A protein surface that mixes oily and charged side chains poses a double problem: a binder must cover the nonpolar groups without leaving the nearby charges stranded from water and without partners. Here that surface belongs to a NitT/TauT family transport system ATP-binding protein from Halobacteria.

Target sequence: MSRSQRSADATDSDDATLELRDIVKYYGKPGQGRVLVLDEIDLDVEPGSFVSLLGPSGCGKTTLMNVVAGLVEPTSGTMRRGGRDVTPDDLSSGYVFQEPRLLEWRTVAENIEFALQARDVPESEWDERIEKYLDMVGLLSDADNYPSRLSGGMKQRVAIARALAIEPEMLLMDEPFSSLDEITAGDLREELLEIWREEDMTVLFVTHDINEAVFLSDYIYMMNEVGEMFARRDVDIERPRHYDDPAVAERETELYTEFHEQVVS

Starting binder, a 72-residue minibinder: SFQEKLKKLADKAGRKAELEIKIAEEKGEEINFKKIYKKVIKAVEEEVDDDDDEESEELIEEVKIFLKFLLL

Computed backbone of the complex, before any changes:
């Protein structure tokens, strides 16, 4: 009797797709040489999915992610969820920058604490969340270290833990592994996928690296150098994935050819 | 480089925000993160205000993004 009622109540937060439509962004003022960065962009982010924005450096993919995050106001366009207009304030997102941007005068634990405080997480929950998310990224023993004691990979793990500690609906990541050596970056990608699966998260991931996009993603949005979204492609490879998997290599080759025909032309 | 300039400016902005938080805590006041954001951004804009080139506007925008993330 009670089991069927519990199953019906197992649904968590809003499971509707986040839909961006006709997103336009200019920088600069009219009449002073403004620059078009986003050209009528459409984007769908399905709940629980891992989605990549793939494009060349400077193409507007970071700007688009910042529109989703509410950090950049679009010139025009709409954002909807469940058939309703939403604002960035209606969304809860964690953000991981390309550079970790840790507070250098605070410890690892205090960097996470700052985010909890700023997002009005009850103080009674701070110690538990700090412990949970530092443990999740393998840095619990480093909680009292300052960022200057950390490697680049460890700093990004702190930034990931900081973003996760507010328990966001969506994790937004801007080329988070691009400045790291390939072994460290590979380890972090595998750990990110474990976290994504275990926490049943939605991830939006900005990259210029097609190998990374194919390894991580359920589907990939492709942008060209003039701020246009020209494709959405499903990856369709069963998980778990490995870089030496022939299916991964084959998909990378297929998408690489398509991407470069549109971007280089 | 731009990233070096951005890091220095963002670090400076972050330290100003931390100072404002500590001042509020020492006074026993509730921290007003929106007010702190506006105050810190004003200082950042004044530091680069007379440069009307694209790099200065981009630096300010990136620092705004960082400060919104940090405080809001």
């Amino acid at each position: 009797m009670s089991r069927s009622q519990r199953s019906a109540d197992a649904t968590d937060s809003d499971d509707a797709t986040l839909e961006l439509r006709d997103i336009v962004k200019y920088y600069g003022k009219p009449g002073q040489g403004r620059v078009l960065v986003l050209d009528e962009i459409d984007l769908d982010v399905e709940p629980g999915s891992f989605v990549s924005l793939l494009g060349p450096s400077g193409c507007g993919k970071t700007t688009l992610m910042n529109v989703v995050a509410g950090l950049v106001e679009p010139t025009s366009g709409t954002m909807r969820r469940g058939g309703r207009d939403v604002t960035p304030d209606d969304l809860s997102s964690g953000y991981v920058f390309q550079e970790p941007r840790l507070l250098e005068w605070r410890t690892v634990a205090e960097n996470i604490e700052f985010a909890l405080q700023a997002r009005d997480v009850p103080e009674s929950e701070w110690d538990e969340r700090i412990e949970k998310y530092l443990d999740m990224v393998g840095l619990l023993s480093d909680a009292d270290n300052y960022p200057s004691r950390l490697s680049g990979g460890m700093k990004q793990r702190v930034a990931i833990a900081r973003a996760l500690a507010i328990e966001p609906e969506m994790l937004l990541m801007d080329e988070p592994f691009s400045s790291l050596d390939e072994i460290t970056a590979g380890d972090l990608r595998e750990e990110l996928l474990e976290i994504w699966r275990e926490e049943d998260m939605t991830v939006l991931f900005v990259t210029h690296d097609i190998n990374e996009a194919v390894f991580l993603s359920d589907y990939i949005y492709m942008m060209n150098e003039v701020g246009e979204m020209f494709a959405r492609r499903d990856v369709d490879i069963e998980r778990p994935r490995h870089y030496d998997d022939p299916a991964v290599a084959e998909r990378e080759t297929e998408l690489y050819t398509e991407f470069h025909e549109q971007v280089v032309s | 480089s731009f990233q070096e300039k951005l890091k220095k400016l963002a670090d400076k902005a972050g330290r100003k925000a931390e100072l404002e938080i500590k001042i509020a805590e020492e006074k026993g006041e509730e921290i007003n993160f929106k007010k702190i954001y506006k105050k810190v951004i004003k200082a950042v804009e004044e530091e680069v205000d007379d440069d009307d080139d694209e790099e200065s506007e981009e630096l300010i925008e990136e620092v705004k993004i960082f400060l919104k993330f940090l405080l809001l």

The binder's first and third helices supply most of the starting contacts, meeting target residues that include F97, R101, W105 and F114. Each step mutates the baseline, meaning the best design so far, and is compared with it. All structures and outcomes here are computed predictions, with nothing measured in a laboratory.

## Step 1: E61A + F69L

E61A + F69L in the binder is expected to lower affinity for the target sharply. Both positions lie in helix 3. Binder E61 has no stable partner, while F69 rests against target Y95, F97 and R162. The variant has no reliable modelled placement, so its new contacts cannot be read. Leucine may fit the ring's space poorly, but the loss of E61 could also matter. The baseline stays.

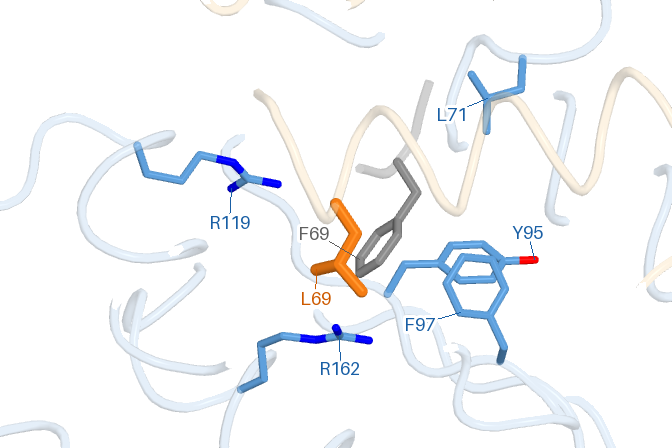
F69L near target Y95, F97 and R162, with the old side chain in gray, the new one in orange and target residues in blue. Throughout, dashed lines are the polar contacts of just the one model drawn; only those that persist from model to model count as bonds in the text.

## Step 2: I31V

The predicted outcome of I31V for engagement of the target is essentially no change. This binder loop residue only grazes target Q117, whether it is isoleucine or valine. The carbon removed seems to contribute little, and the baseline keeps I31.

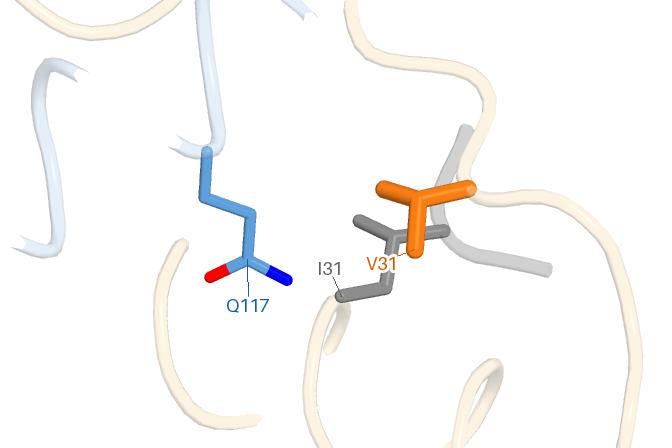
I31V beside target Q117.

## Step 3: R15E + F66N

The R15E + F66N variant's predicted binding falls far below the baseline's. Binder R15, in helix 1, lies against target W105, and F66, in helix 3, against target R101. Both pair an arginine with an aromatic ring, a generally favorable arrangement. The mutations remove both pairings and leave the binder's position uncertain. Either could be responsible, and neither is kept.

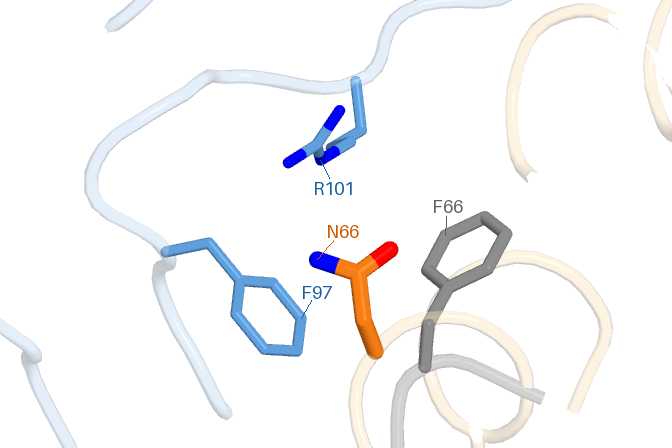
F66N with target F97 and R101.

## Step 4: E18D + F69N

The thing to know about E18D + F69N is that it strengthens the modelled interaction. In binder helix 1, D18 retains the glutamate's contact with target W105 and its salt bridge to R106, and adds a hydrogen bond to W105. In helix 3, N69 gives up target Y95 and R162, keeps F97, and gains contact with target L71 and a backbone hydrogen bond to R119.

The shorter side chains may let the helices settle into better polar contacts, though credit cannot be divided between them. An aromatic ring is evidently dispensable at position 69 in this combination. The variant becomes the baseline.

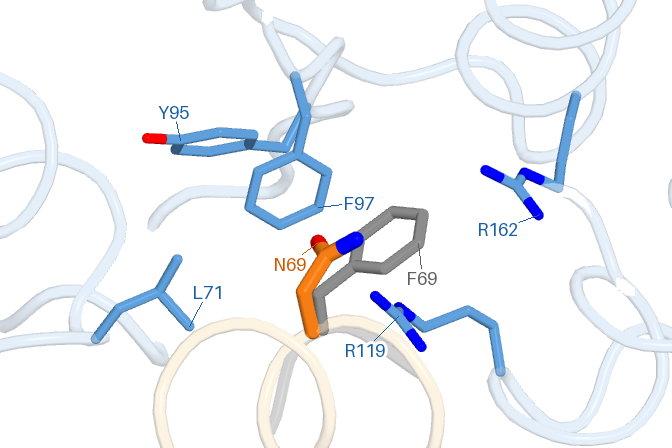
F69N among target L71, Y95, F97, R119 and R162.

## Step 5: L70W + L72W

With L70W + L72W on the binder, predicted affinity drops steeply relative to the baseline. Binder L70, in helix 3, nestles against target L103 and F114, while the terminal L72 just reaches target R119. No dependable complex emerges with the tryptophans. An indole may be too bulky for the space at position 70, although the pair does not isolate that effect. Both leucines stay.

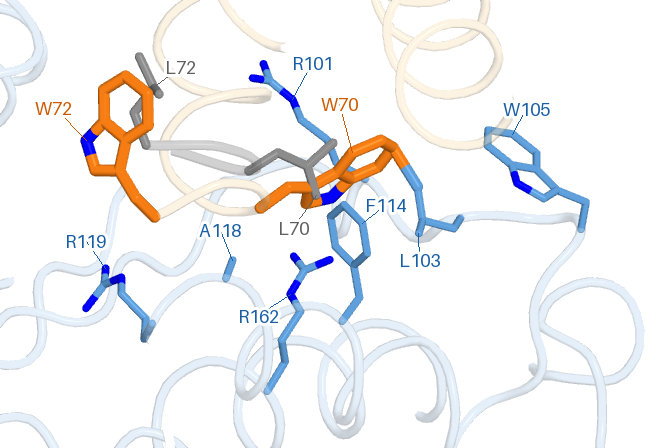
L70W + L72W near target L103, F114 and R119.

## Step 6: I65M

I65M in the binder is expected to reduce affinity greatly. From helix 3, I65 touches target L71, V72 and F97, whereas methionine holds only the contact with L71. Both side chains are hydrophobic, so the likely difference is shape: branched isoleucine spreads across a patch that the slender, flexible methionine covers poorly. I65 is retained.

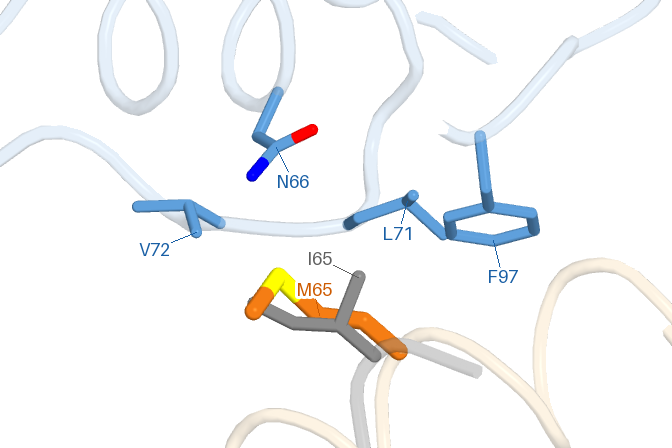
I65M with target L71, V72 and F97.

## Step 7: K7V + D11P

The computed outcome of K7V + D11P for engagement of the target is a large loss. In the baseline's helix 1, K7 forms a salt bridge with target E104, and D11 brushes target L102 and W105. The variant cannot be placed with confidence. Valine removes the salt bridge, but proline is a strong suspect, since it lacks the backbone NH that a helix needs for hydrogen bonding. The pair is dropped.

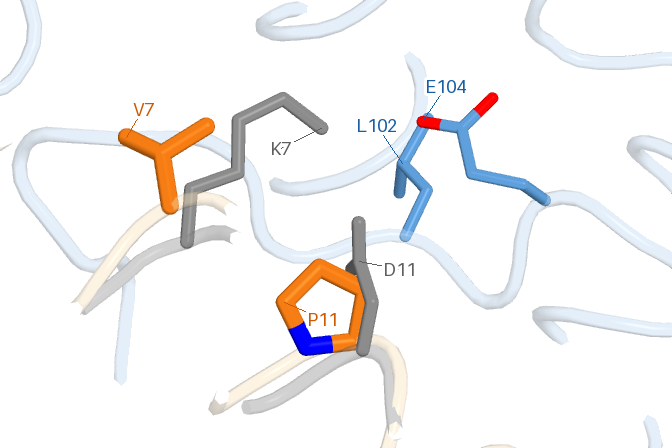
K7V + D11P laid onto the earlier design's pose, near target L102 and E104.

## Step 8: E25D + E62S

The E25D + E62S variant is predicted to underperform the baseline by a wide margin. Binder E25, in helix 1, hydrogen-bonds to target Q117. Binder E62, in helix 3, began with a salt bridge to target R101 but now only skims it. The variant's binding arrangement is unresolved. Aspartate may fall short of Q117, and serine removes a charge near R101; both also favor helices less than glutamate does. Neither is adopted.

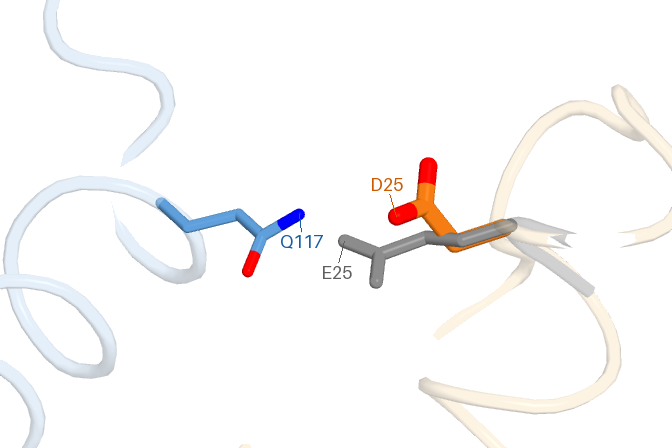
E25D laid onto the earlier design's pose, beside target Q117.

## Step 9: G14Q

The point about G14Q is that it severely weakens the predicted interaction. Binder G14, in helix 1, makes only slight contact with target W105, yet glutamine here leaves no credible bound model. A plausible reading is that the lack of a side chain lets the helix approach the target closely. Glycine stays.

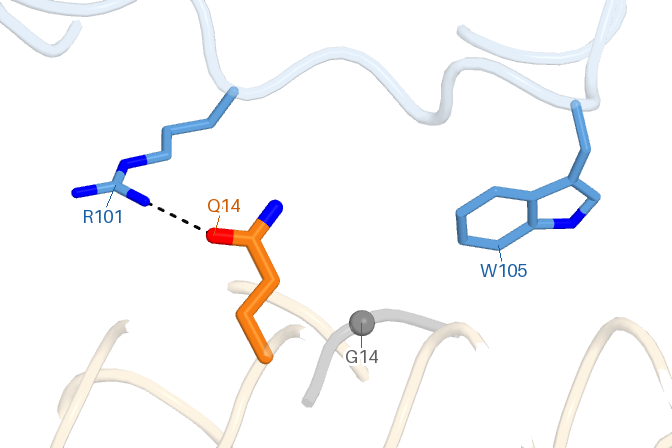
G14Q near target R101 and W105.

## Step 10: E62Y + L70A

With E62Y + L70A, computed affinity is much lower than the baseline's, and the binder's placement is uncertain. Alanine removes most of the side chain that binder L70 sets against target L103 and F114, while tyrosine puts a bulky neutral ring near target R101. Together with step 5, this suggests that position 70 suits a mid-sized hydrophobe, though a second mutation clouds each result. The baseline is unchanged.

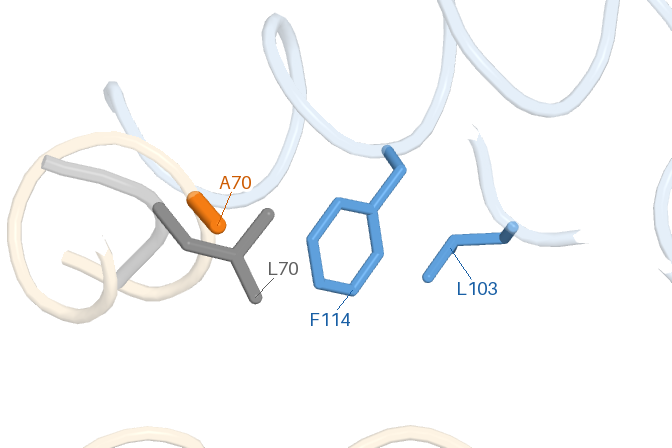
L70A with target L103 and F114.

## Step 11: L6I + E62I

L6I + E62I in the binder is expected to lower affinity substantially. L6 in helix 1 and E62 in helix 3 both make marginal contact with target R101, and the variant yields no trustworthy complex. These light contacts do not explain so large a loss. Every replacement of E62 so far removes a negative charge near R101, a possible common cause, but none is tested alone. Both mutations are discarded.

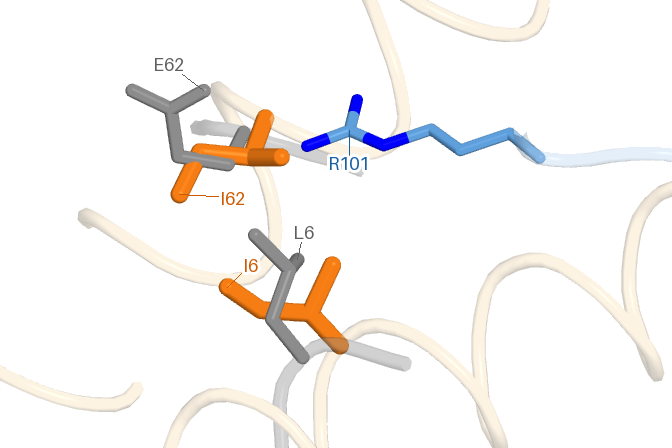
L6I + E62I around target R101.

## Step 12: E30K

The predicted outcome of E30K for engagement of the target is an improvement. Neither glutamate nor lysine makes a lasting target contact from this binder loop, so direct contacts offer no explanation. The charge reversal might ease long-range repulsion from a target rich in acidic residues, or stabilize the loop. K30 joins the baseline.

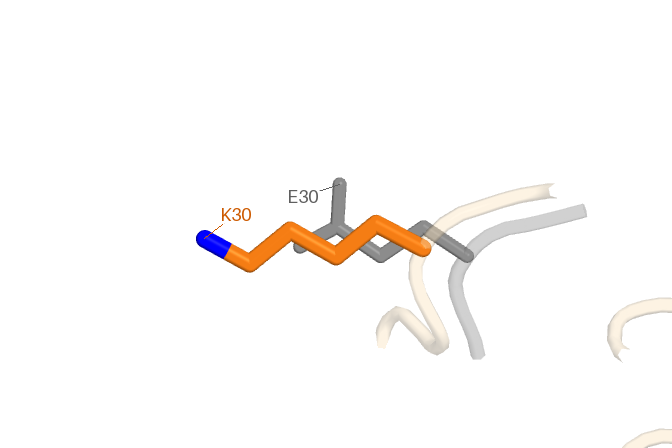
E30K, with no target residue close enough to be drawn.

## Step 13: G14Q

The G14Q variant, now carrying K30, is predicted to bind far less well than the baseline. Binder G14 still sits at the edge of target W105, and glutamine again leaves the complex ill-defined. The loop mutation apparently does nothing to relieve the suspected crowding, and G14 remains.

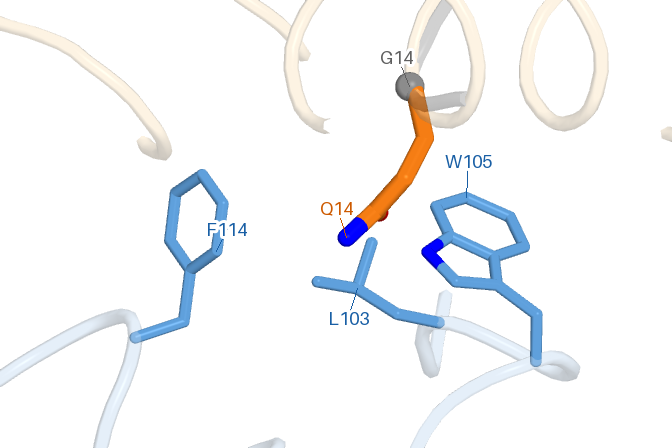
G14Q laid onto the earlier design's pose, near target L103, W105 and F114.

## Step 14: G14Q + I31V

What matters about G14Q + I31V is that it greatly weakens the modelled interaction. The binder's light contacts, G14 with target W105 and I31 with target Q117, give way to an uncertain placement. Here the mutations can be weighed separately: I31V alone is about neutral in step 2, while G14Q alone is heavily penalized. Glutamine is therefore the probable cause, and neither is kept.

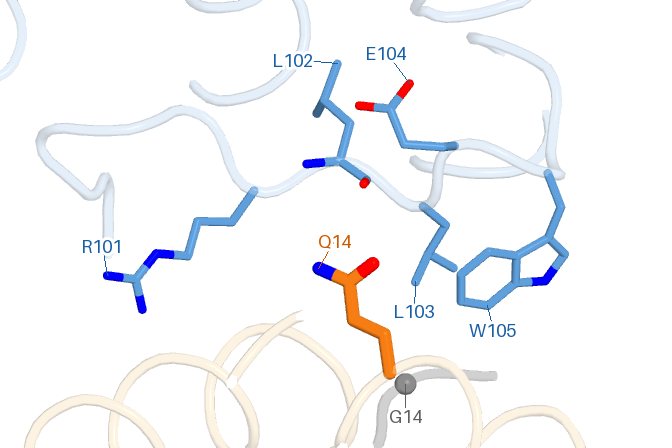
G14Q beside the target stretch from R101 to W105.

## Step 15: R15K

With R15K on the binder, predicted affinity decreases relative to the baseline. Lysine keeps the positive charge and still lies against target W105, so the contact persists. Its quality may differ, because arginine's flat guanidinium group can stack over an indole more broadly than lysine's compact ammonium group. R15 stays.

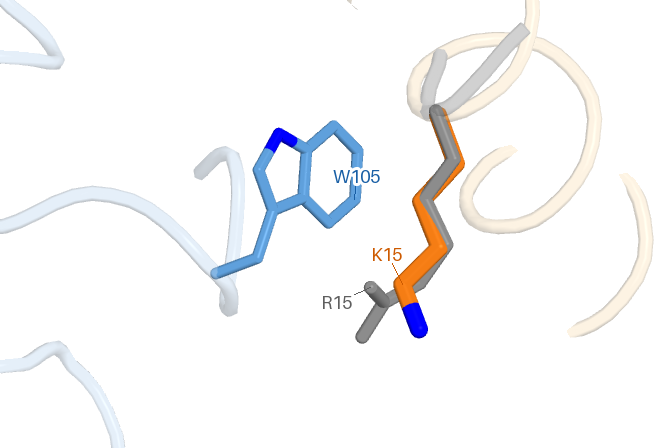
R15K against target W105.

## Step 16: K7D + A10V

K7D + A10V in the binder is expected to raise affinity for the target. Position 7 changes partners, trading lysine's salt bridge with target E104 for aspartate's with target R101. About a turn along helix 1, V10 also reaches R101, where alanine had no stable contact.

Arginine offers both a charged tip and a hydrocarbon stem, so an acid and a small hydrophobe plausibly complement it together, though their separate contributions are unknown. The E104 bridge proves replaceable, which adds to the suspicion of proline in step 7. Both mutations enter the baseline.

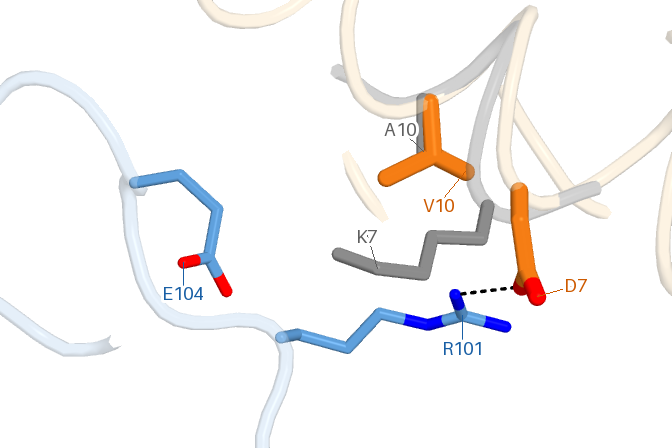
K7D + A10V with target R101 and E104.

## Step 17: Q3K + D11E

The computed outcome of Q3K + D11E for engagement of the target is about the same as the baseline's. In binder helix 1, Q3 grazes target E99 and R101, and lysine retains only the touch on E99. Binder D11 grazes target E104 and W105, and glutamate retains only W105. These contacts appear peripheral, and the pair is not carried forward.

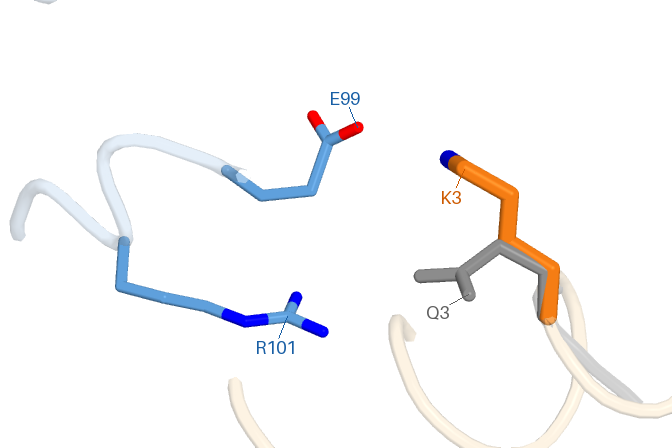
Q3K near target E99 and R101.

## What the target wants from a binder

The best design is the one from step 16, carrying K7D + A10V + E18D + E30K + F69N. It is predicted to bind far better than the starting design, and its interface is modelled with confidence.

Final binder sequence: SFQEKLDKLVDKAGRKADLEIKIAEEKGEKINFKKIYKKVIKAVEEEVDDDDDEESEELIEEVKIFLKNLLL

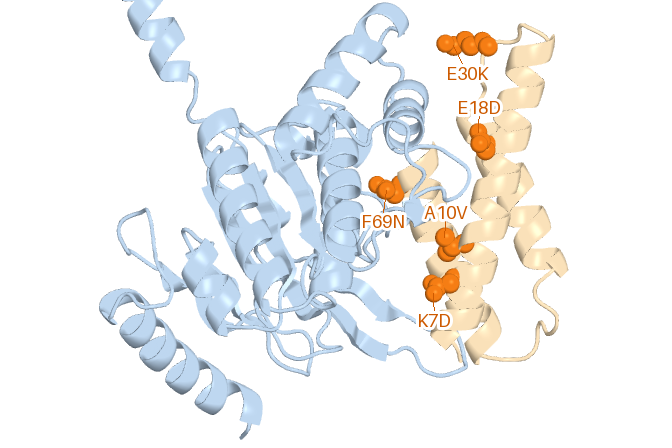
The whole final complex, with the target in pale blue, the binder in pale orange and the side chains that differ from the start as orange spheres.

Along binder helix 1, the predictions favor an acid at position 7 together with a small hydrophobe at 10, both facing target R101. Around target W105 they favor glycine at 14, arginine at 15 and aspartate at 18, which also pairs with target R106. Further along, binder I21 meets target F114, while E25, I31 and F33 gather around target Q117. Lysine is preferred to glutamate at 30, outside the interface.

Along binder helix 3, the favored design sets a branched isoleucine at 65 against target L71, V72 and F97, an aromatic F66 against target R101, and leucines at 70 and 71 against target F114. Binder K68 hydrogen-bonds to the backbone of target L71, and the small, polar N69 lies against target L71 and F97.

The clearest things to avoid, each tested alone, are glutamine at 14, methionine at 65 and, less severely, lysine at 15. Paired mutations add more tentative warnings against proline in helix 1, much larger or smaller residues at 70, and removal of the acid at 62. Throughout, the predictions favor side chains matched to the site in shape and reach as well as in charge or hydrophobicity.